User: The target is a DUF1823 domain-containing protein from Cyanobacteriota: MTDLPPLNADTIWAILNDTIDDTIANRLVCHYLGYDDKTVDPQWLEAYPDPPNFIESRPAVVKLTRSIPPENKQLLKEQLGFGGYKVDELVPRKTRRATMANWLLSYMQQNQIPL

The starting nanobody, numbered sequentially, is: QVQLVESGGGLVQAGDSLRLSCAASGRTLSNYLIAWFRQAPGKEREFVAAIRWDDDKTYYADSVRGRFTISKDNAKNTVNLRMNSLKSEDTAIYYCAAFDVIQTEDDLFLVDDIYWGQGTQVTVSS

Co-folded model of the target and the binder:
Amino acid sequence: MTDLPPLNADTIWAILNDTIDDTIANRLVCHYLGYDDKTVDPQWLEAYPDPPNFIESRPAVVKLTRSIPPENKQLLKEQLGFGGYKVDELVPRKTRRATMANWLLSYMQQNQIPL
Amino acid sequence: QVQLVESGGGLVQAGDSLRLSCAASGRTLSNYLIAWFRQAPGKEREFVAAIRWDDDKTYYADSVRGRFTISKDNAKNTVNLRMNSLKSEDTAIYYCAAFDVIQTEDDLFLVDDIYWGQGTQVTVSS
Repeated sequence: MTDLPPLNADTIWAILNDTIDDTIANRLVCHYLGYDDKTVDPQWLEAYPDPPNFIESRPAVVKLTRSIPPENKQLLKEQLGFGGYKVDELVPRKTRRATMANWLLSYMQQNQIPL
Repeated sequence: QVQLVESGGGLVQAGDSLRLSCAASGRTLSNYLIAWFRQAPGKEREFVAAIRWDDDKTYYADSVRGRFTISKDNAKNTVNLRMNSLKSEDTAIYYCAAFDVIQTEDDLFLVDDIYWGQGTQVTVSS
């Protein structure tokens, strides 16, 4: 298996600050969804038999953001102090990477993985 | 969700004015940021102007400041972009976008969903 970065605050910041590429960020989300060890939920497999590309597929990233519990929607600010992007940075690639980062934070919180 | 329909594009001469309109349907725009982006051939999509629905705060790209004005009409659920003193470099497909804002502070935005319109062509001939 190709090595993935560790799931920690530095990795979340790297996604937000664009210091790791789209492929690595996407593989990280798919890994923790369970695609690598085949533990992924059946509802995910029904829609996406192969790991989706959350940066290029709006339906995939919409499913991802809707899977984040409502109490975890603001973890980027609450846990990292990340306020968001300027209005001229609000393009799909950036906003989808931020969704992926927030989903990973939500996963860490739900599984008691420290920052 | 939110459906966006742009209108008002066309072919004009340099120095002319145009008014683009973006009609939103499907839900109220409370907590939304409504924006215009544009994409010229061979270029990436770039920000033009935005308005915060709840308090009318506006944002402009430096390249259009003083020439373009964004406004909204609450009754019609529309956002308008009045474009004055058009230049050939304003030629692009103009897209309306609606951002469902989760949080905002110091003019930074974290958004949940983005809705895009299909775009309207603006062509400025010299």

Model: All structures and binding changes here are a computer model's predictions, not measurements.

User: The first step changes the binder's CDR3: isoleucine 102 to valine, leucine 108 to histidine and aspartate 112 to tryptophan. On the target, Ile102 touches Gln74, Leu108 lies against Gly84, Tyr85 and Lys86, and Asp112 hydrogen-bonds to Thr65 and pairs with Lys73. What happens?

Model: The ranking is essentially unchanged, so the starting design remains the template, the best so far. Val102 only grazes the target, His108 keeps Tyr85 and Lys86, and Trp112 rests against Lys73. A new backbone hydrogen bond from binder Asp107 to target Val87 may help offset the lost salt bridge.

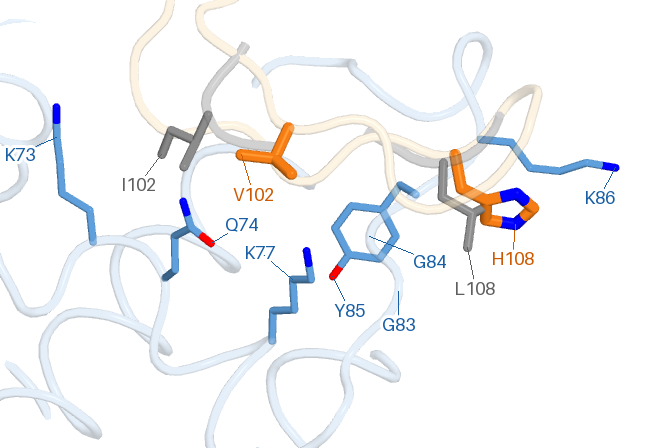
Leucine 108 to histidine and isoleucine 102 to valine near target Gln74, Tyr85 and Lys86, with old side chains gray, new ones orange and target residues blue. The close-ups each come from a single predicted structure, whose polar contacts are dashed; the text goes by what most predictions agree on, which may be fewer bonds.

User: What about aspartate 107 to tyrosine, leucine 110 to tyrosine and aspartate 112 to serine? Asp107 skims target residues 85 to 87, Leu110 sits against target Leu76 and Phe82, and Asp112 holds Thr65 and Lys73.

Model: This ranks far lower, with no reliable placement of the binder. Tyrosine may be too bulky for Leu110's hydrophobic site, but any of the replacements could be responsible.

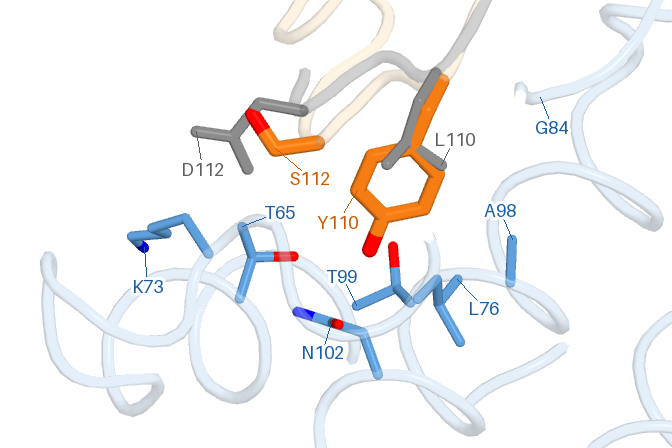
Leucine 110 to tyrosine and aspartate 112 to serine, with target Thr65, Lys73 and Leu76.

User: And glutamate 105 to serine? This CDR3 glutamate forms a salt bridge with target Lys77.

Model: The modelled interface improves, and this becomes the template. Ser105 settles against target Gly83, while binder Ile102 gains a backbone hydrogen bond to Gln74, and binder Leu33 and Val111 reach Val87 and Leu90 respectively. A small side chain probably lets the loop sit closer, outweighing an exposed charge pair.

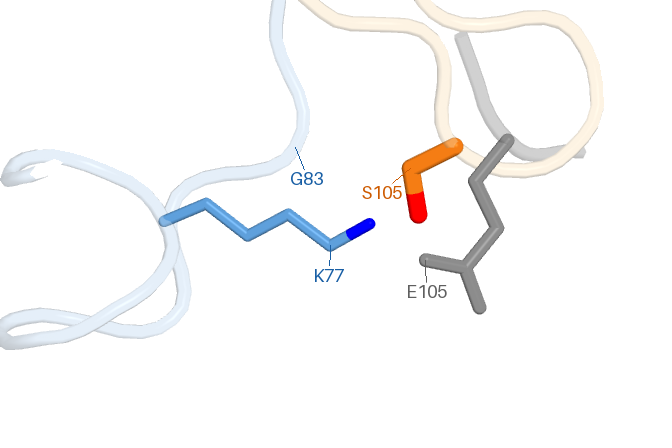
Glutamate 105 to serine, with target Lys77 and Gly83.

User: Next come isoleucine 102 to glutamine, glutamine 103 to proline and leucine 108 to glycine. Ile102 has that bond to Gln74, Gln103 touches target Lys77 and bonds to the Phe82 and Gly83 backbone, and Leu108 covers target residues 83 to 86.

Model: The design ranks lower. Gln102 bonds to the target's Lys73 backbone and Pro103's backbone to Lys77, but Gly108 hardly reaches the target, and binder Leu110 leaves Leu76. Lost packing may outweigh the new bonds.

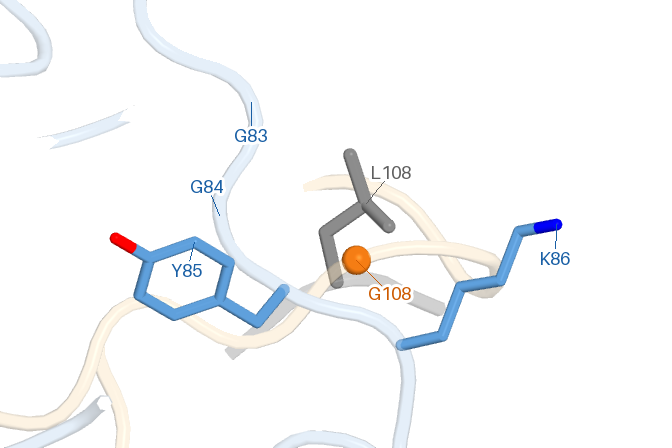
Leucine 108 to glycine beside target Gly83, Gly84, Tyr85 and Lys86.

User: What does leucine 108 to glycine do alone, given the leucine's contact with that same target loop?

Model: It is predicted to bind more weakly. Glycine only brushes Gly83 through Tyr85, so in this template the leucine seems to supply useful packing.

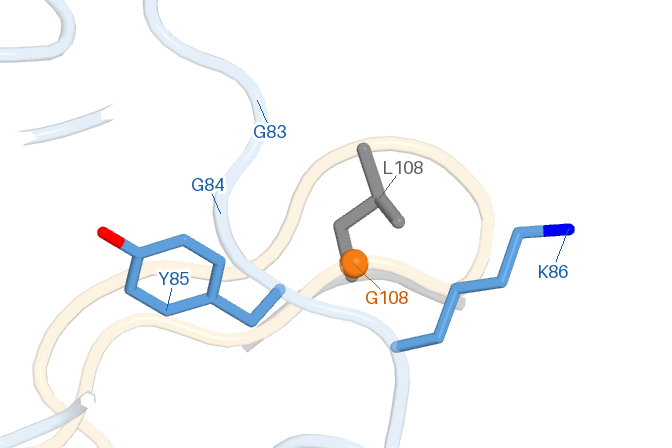
Leucine 108 to glycine, with target Gly83 through Lys86.

User: And isoleucine 102 to arginine alone, where the backbone bonds to target Gln74?

Model: The modelled interface deteriorates. Arg102 scarcely meets Gln74, and binder Gln103 loses target Lys77 and Phe82. The long, charged side chain apparently unsettles its neighbours without finding a partner here.

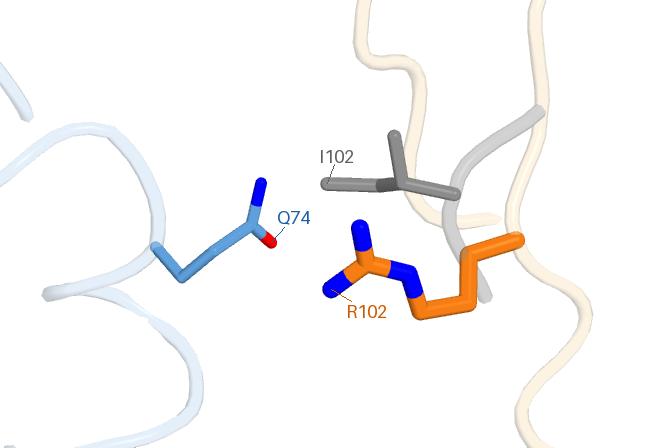
Isoleucine 102 to arginine near target Gln74, with the old binder laid onto the new pose.

User: Another CDR3 step combines phenylalanine 99 to isoleucine, leucine 108 to glycine and phenylalanine 109 to tyrosine. Phe99 touches target Leu90, Leu108 covers residues 83 to 86, and Phe109 contacts Val87 and Leu90 while pairing backbones with Tyr85.

Model: It ranks much lower. Ile99 keeps Leu90 and Gly108 makes little contact. Tyr109 retains the backbone bond but loses Val87 and Leu90. Its hydroxyl may suit that nonpolar patch poorly, though this step cannot separate the causes.

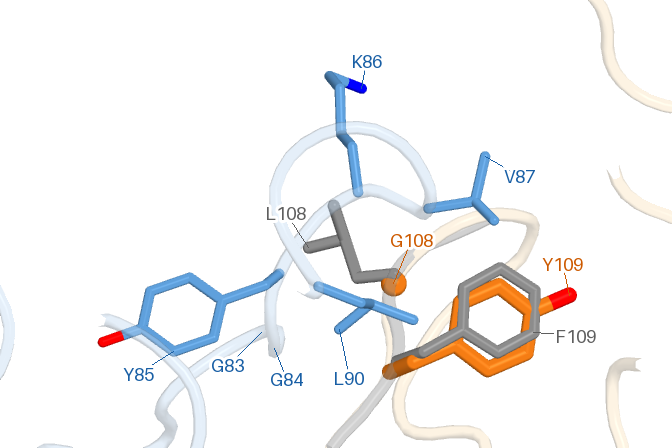
Phenylalanine 109 to tyrosine and leucine 108 to glycine, with target Tyr85, Val87 and Leu90.

User: How about threonine 104 to leucine? This CDR3 threonine only grazes target Lys77.

Model: Predicted binding is far weaker. Leu104 reaches target Gly83, but binder Ile102 loses its bond to Gln74, and Gln103 loses Lys77 and Phe82. A larger, nonpolar residue probably distorts this stretch.

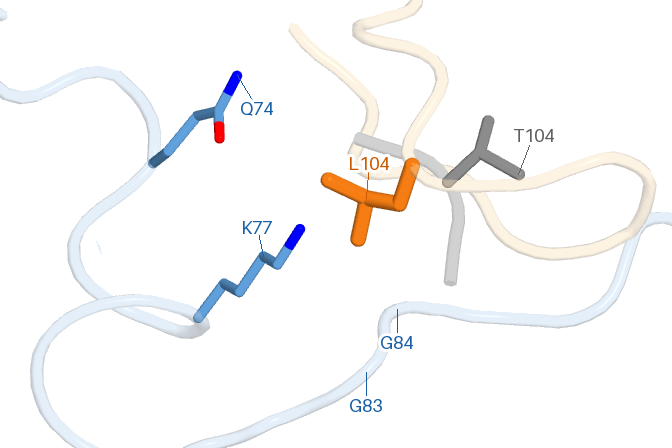
Threonine 104 to leucine among target Gln74, Lys77, Gly83 and Gly84.

User: Now take tyrosine 59 to phenylalanine in CDR2, with leucine 110 to alanine and aspartate 113 to asparagine in CDR3. The old residues touch target Val87, touch Leu76 and form a salt bridge with Arg58, respectively.

Model: The ranking drops sharply, and no dependable pose emerges. Removing both hydrophobic bulk and a charge pair could explain it, but individual effects are unknown.

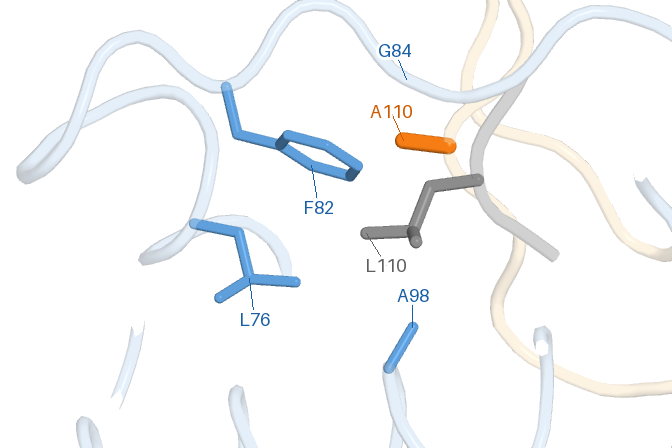
Leucine 110 to alanine, with target Leu76, Phe82 and Ala98.

User: In CDR1, Leu33 rests on target Val87. What follows from leucine 33 to tyrosine?

Model: The modelled interface deteriorates greatly. Tyr33 makes no stable contact with the target, and binder Ser105 leaves Gly83. The ring is probably too large for this spot.

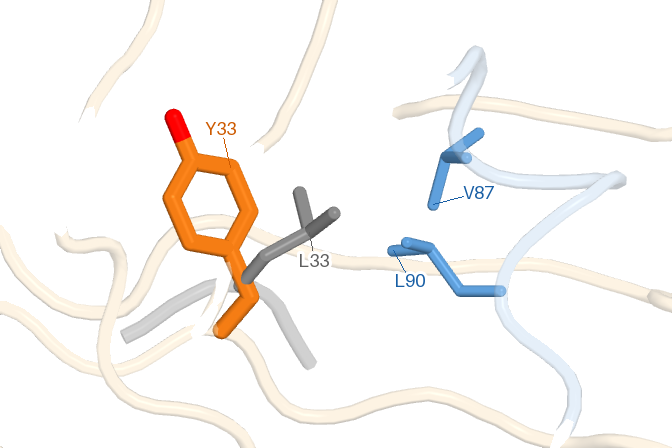
Leucine 33 to tyrosine near target Val87 and Leu90.

User: And leucine 33 to isoleucine, at that same Val87 contact?

Model: It ranks about level, so the template stays. Ile33 only skims Val87, while binder Gln103 and Thr104 gain hydrogen bonds to target Lys77. These changes may cancel.

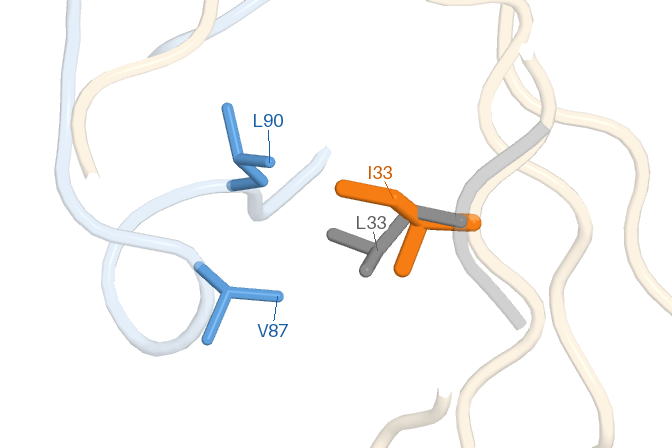
Leucine 33 to isoleucine, with target Val87 and Leu90.

User: Consider isoleucine 102 to arginine, leucine 108 to glycine and isoleucine 114 to glutamate together in CDR3. Ile102 bonds to target Gln74, Leu108 covers residues 83 to 86, and Ile114 touches Pro92 and Thr95.

Model: This is predicted to bind more tightly, and the template takes all three replacements. Glu114 keeps Pro92, forms a salt bridge with target Arg96 and bonds through its backbone to Arg58. Arg102 lies along target Lys73, bonding to its backbone. Gly108 makes little contact, but binder Thr104 now bonds to Lys77, Gly83 and Gly84.

The arginine and glycine each rank lower alone, so the new charge pair is a plausible contributor. However, Glu114 is never tested separately, and the replacements may cooperate in reshaping the loop.

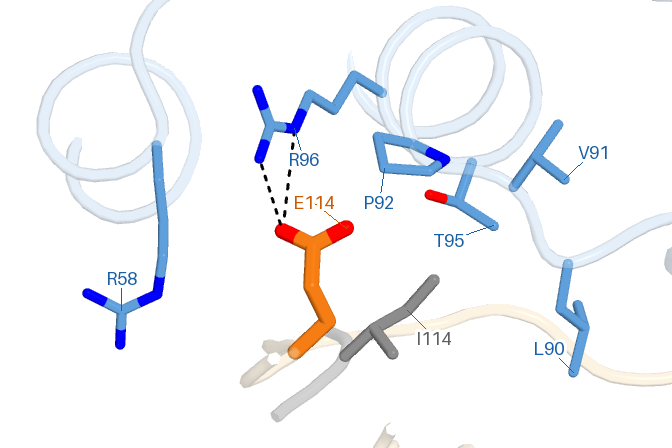
Isoleucine 114 to glutamate, with target Arg58, Pro92, Thr95 and Arg96.

User: What about arginine 102 to serine, where the arginine holds target Lys73?

Model: That ranks far lower. Ser102 merely brushes target Gln74, and binder Leu33 and Asp112 lose Val87 and Thr65 respectively. Serine seems too short to reach Lys73. Arginine evidently helps in this template, unlike the earlier one.

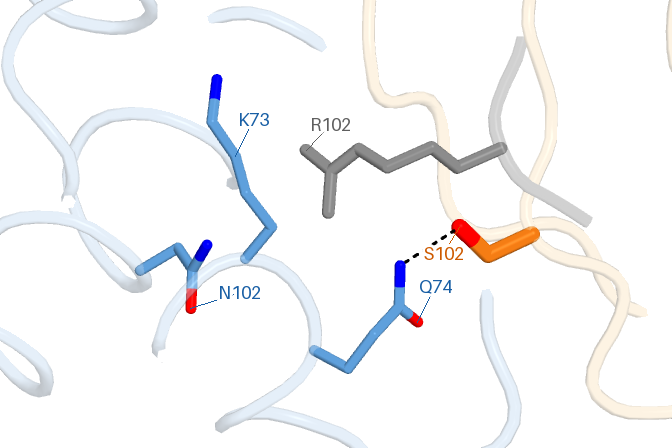
Arginine 102 to serine, with target Lys73, Gln74 and Asn102.

User: And glycine 108 to phenylalanine? The glycine is scarcely in contact with target Gly83 through Tyr85.

Model: Binding is predicted to weaken. Phe108 reaches target Lys86, but binder Arg102 loses Lys73 and Leu33 loses Val87. Although leucine beats glycine in the earlier template, a bulky ring appears to displace better contacts in this one.

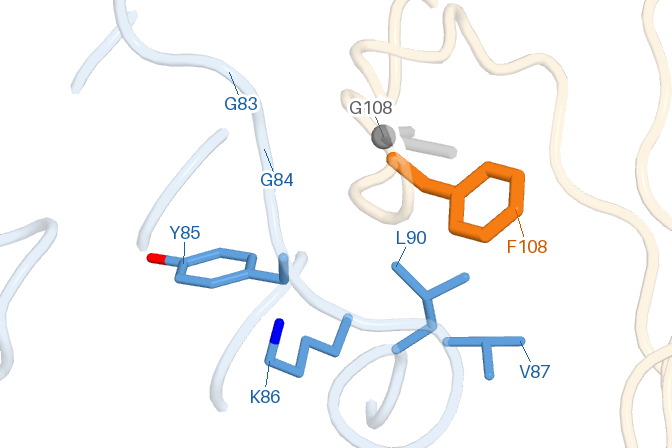
Glycine 108 to phenylalanine beside target Tyr85, Lys86 and Val87.

User: What does leucine 33 to isoleucine do in this template, where Leu33 touches target Val87?

Model: The modelled interface improves, and the replacement is kept. Ile33 stays against Val87, and binder Asp113 gains contact with target Val62. Since the same replacement is neutral earlier, its benefit may depend on the altered CDR3, though the contacts do not show how.

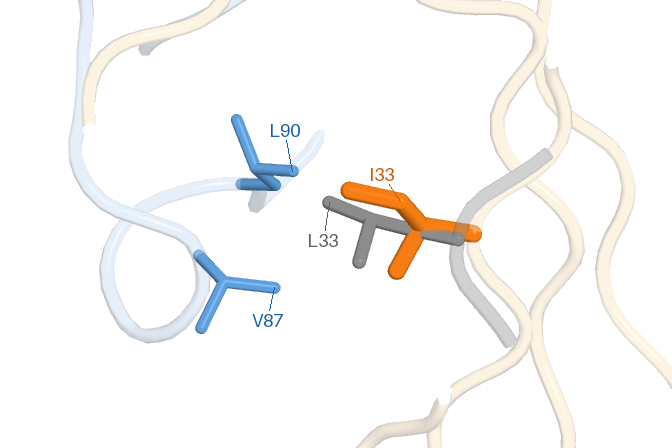
Leucine 33 to isoleucine beside target Val87 and Leu90.

User: Which design is best overall?

Model: That one, which ranks far above the start and has a confidently predicted interface. It carries Ile33, Arg102, Ser105, Gly108 and Glu114: QVQLVESGGGLVQAGDSLRLSCAASGRTLSNYIIAWFRQAPGKEREFVAAIRWDDDKTYYADSVRGRFTISKDNAKNTVNLRMNSLKSEDTAIYYCAAFDVRQTSDDGFLVDDEYWGQGTQVTVSS

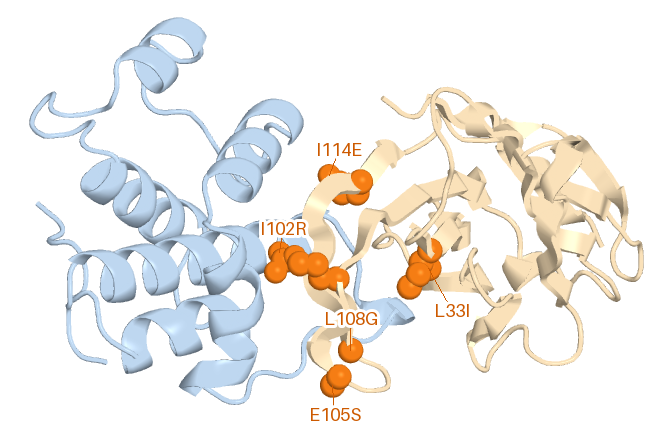
The final complex, with the target pale blue, the binder pale orange and side chains differing from the start as orange spheres.

User: What does this target want from a binder?

Model: The predictions favor nonpolar cover for target Val87, Leu90, Val91 and Pro92, supplied by binder Ile33, Phe37, Phe47, Tyr59, Phe99, Val111 and Trp116. Binder Leu110 meets Leu76, and Phe109 pairs backbones with Tyr85. Both seem worth keeping, although they are only changed alongside other residues.

Acidic binder residues complement the target's positive charges: Asp112 with Lys73, Asp113 with Arg58 and Glu114 with Arg96. Yet not every salt bridge helps, since small, polar Ser105 near target Gly83 outranks glutamate. Binder Thr104 supplies hydrogen bonds beside it, and Arg102 is favored with Gly108 and Glu114 present.

The predictions argue against tyrosine at binder position 33, leucine at 104 and, in the reshaped loop, serine at 102 or phenylalanine at 108. Preferences at 33, 102 and 108 appear to depend on the rest of CDR3.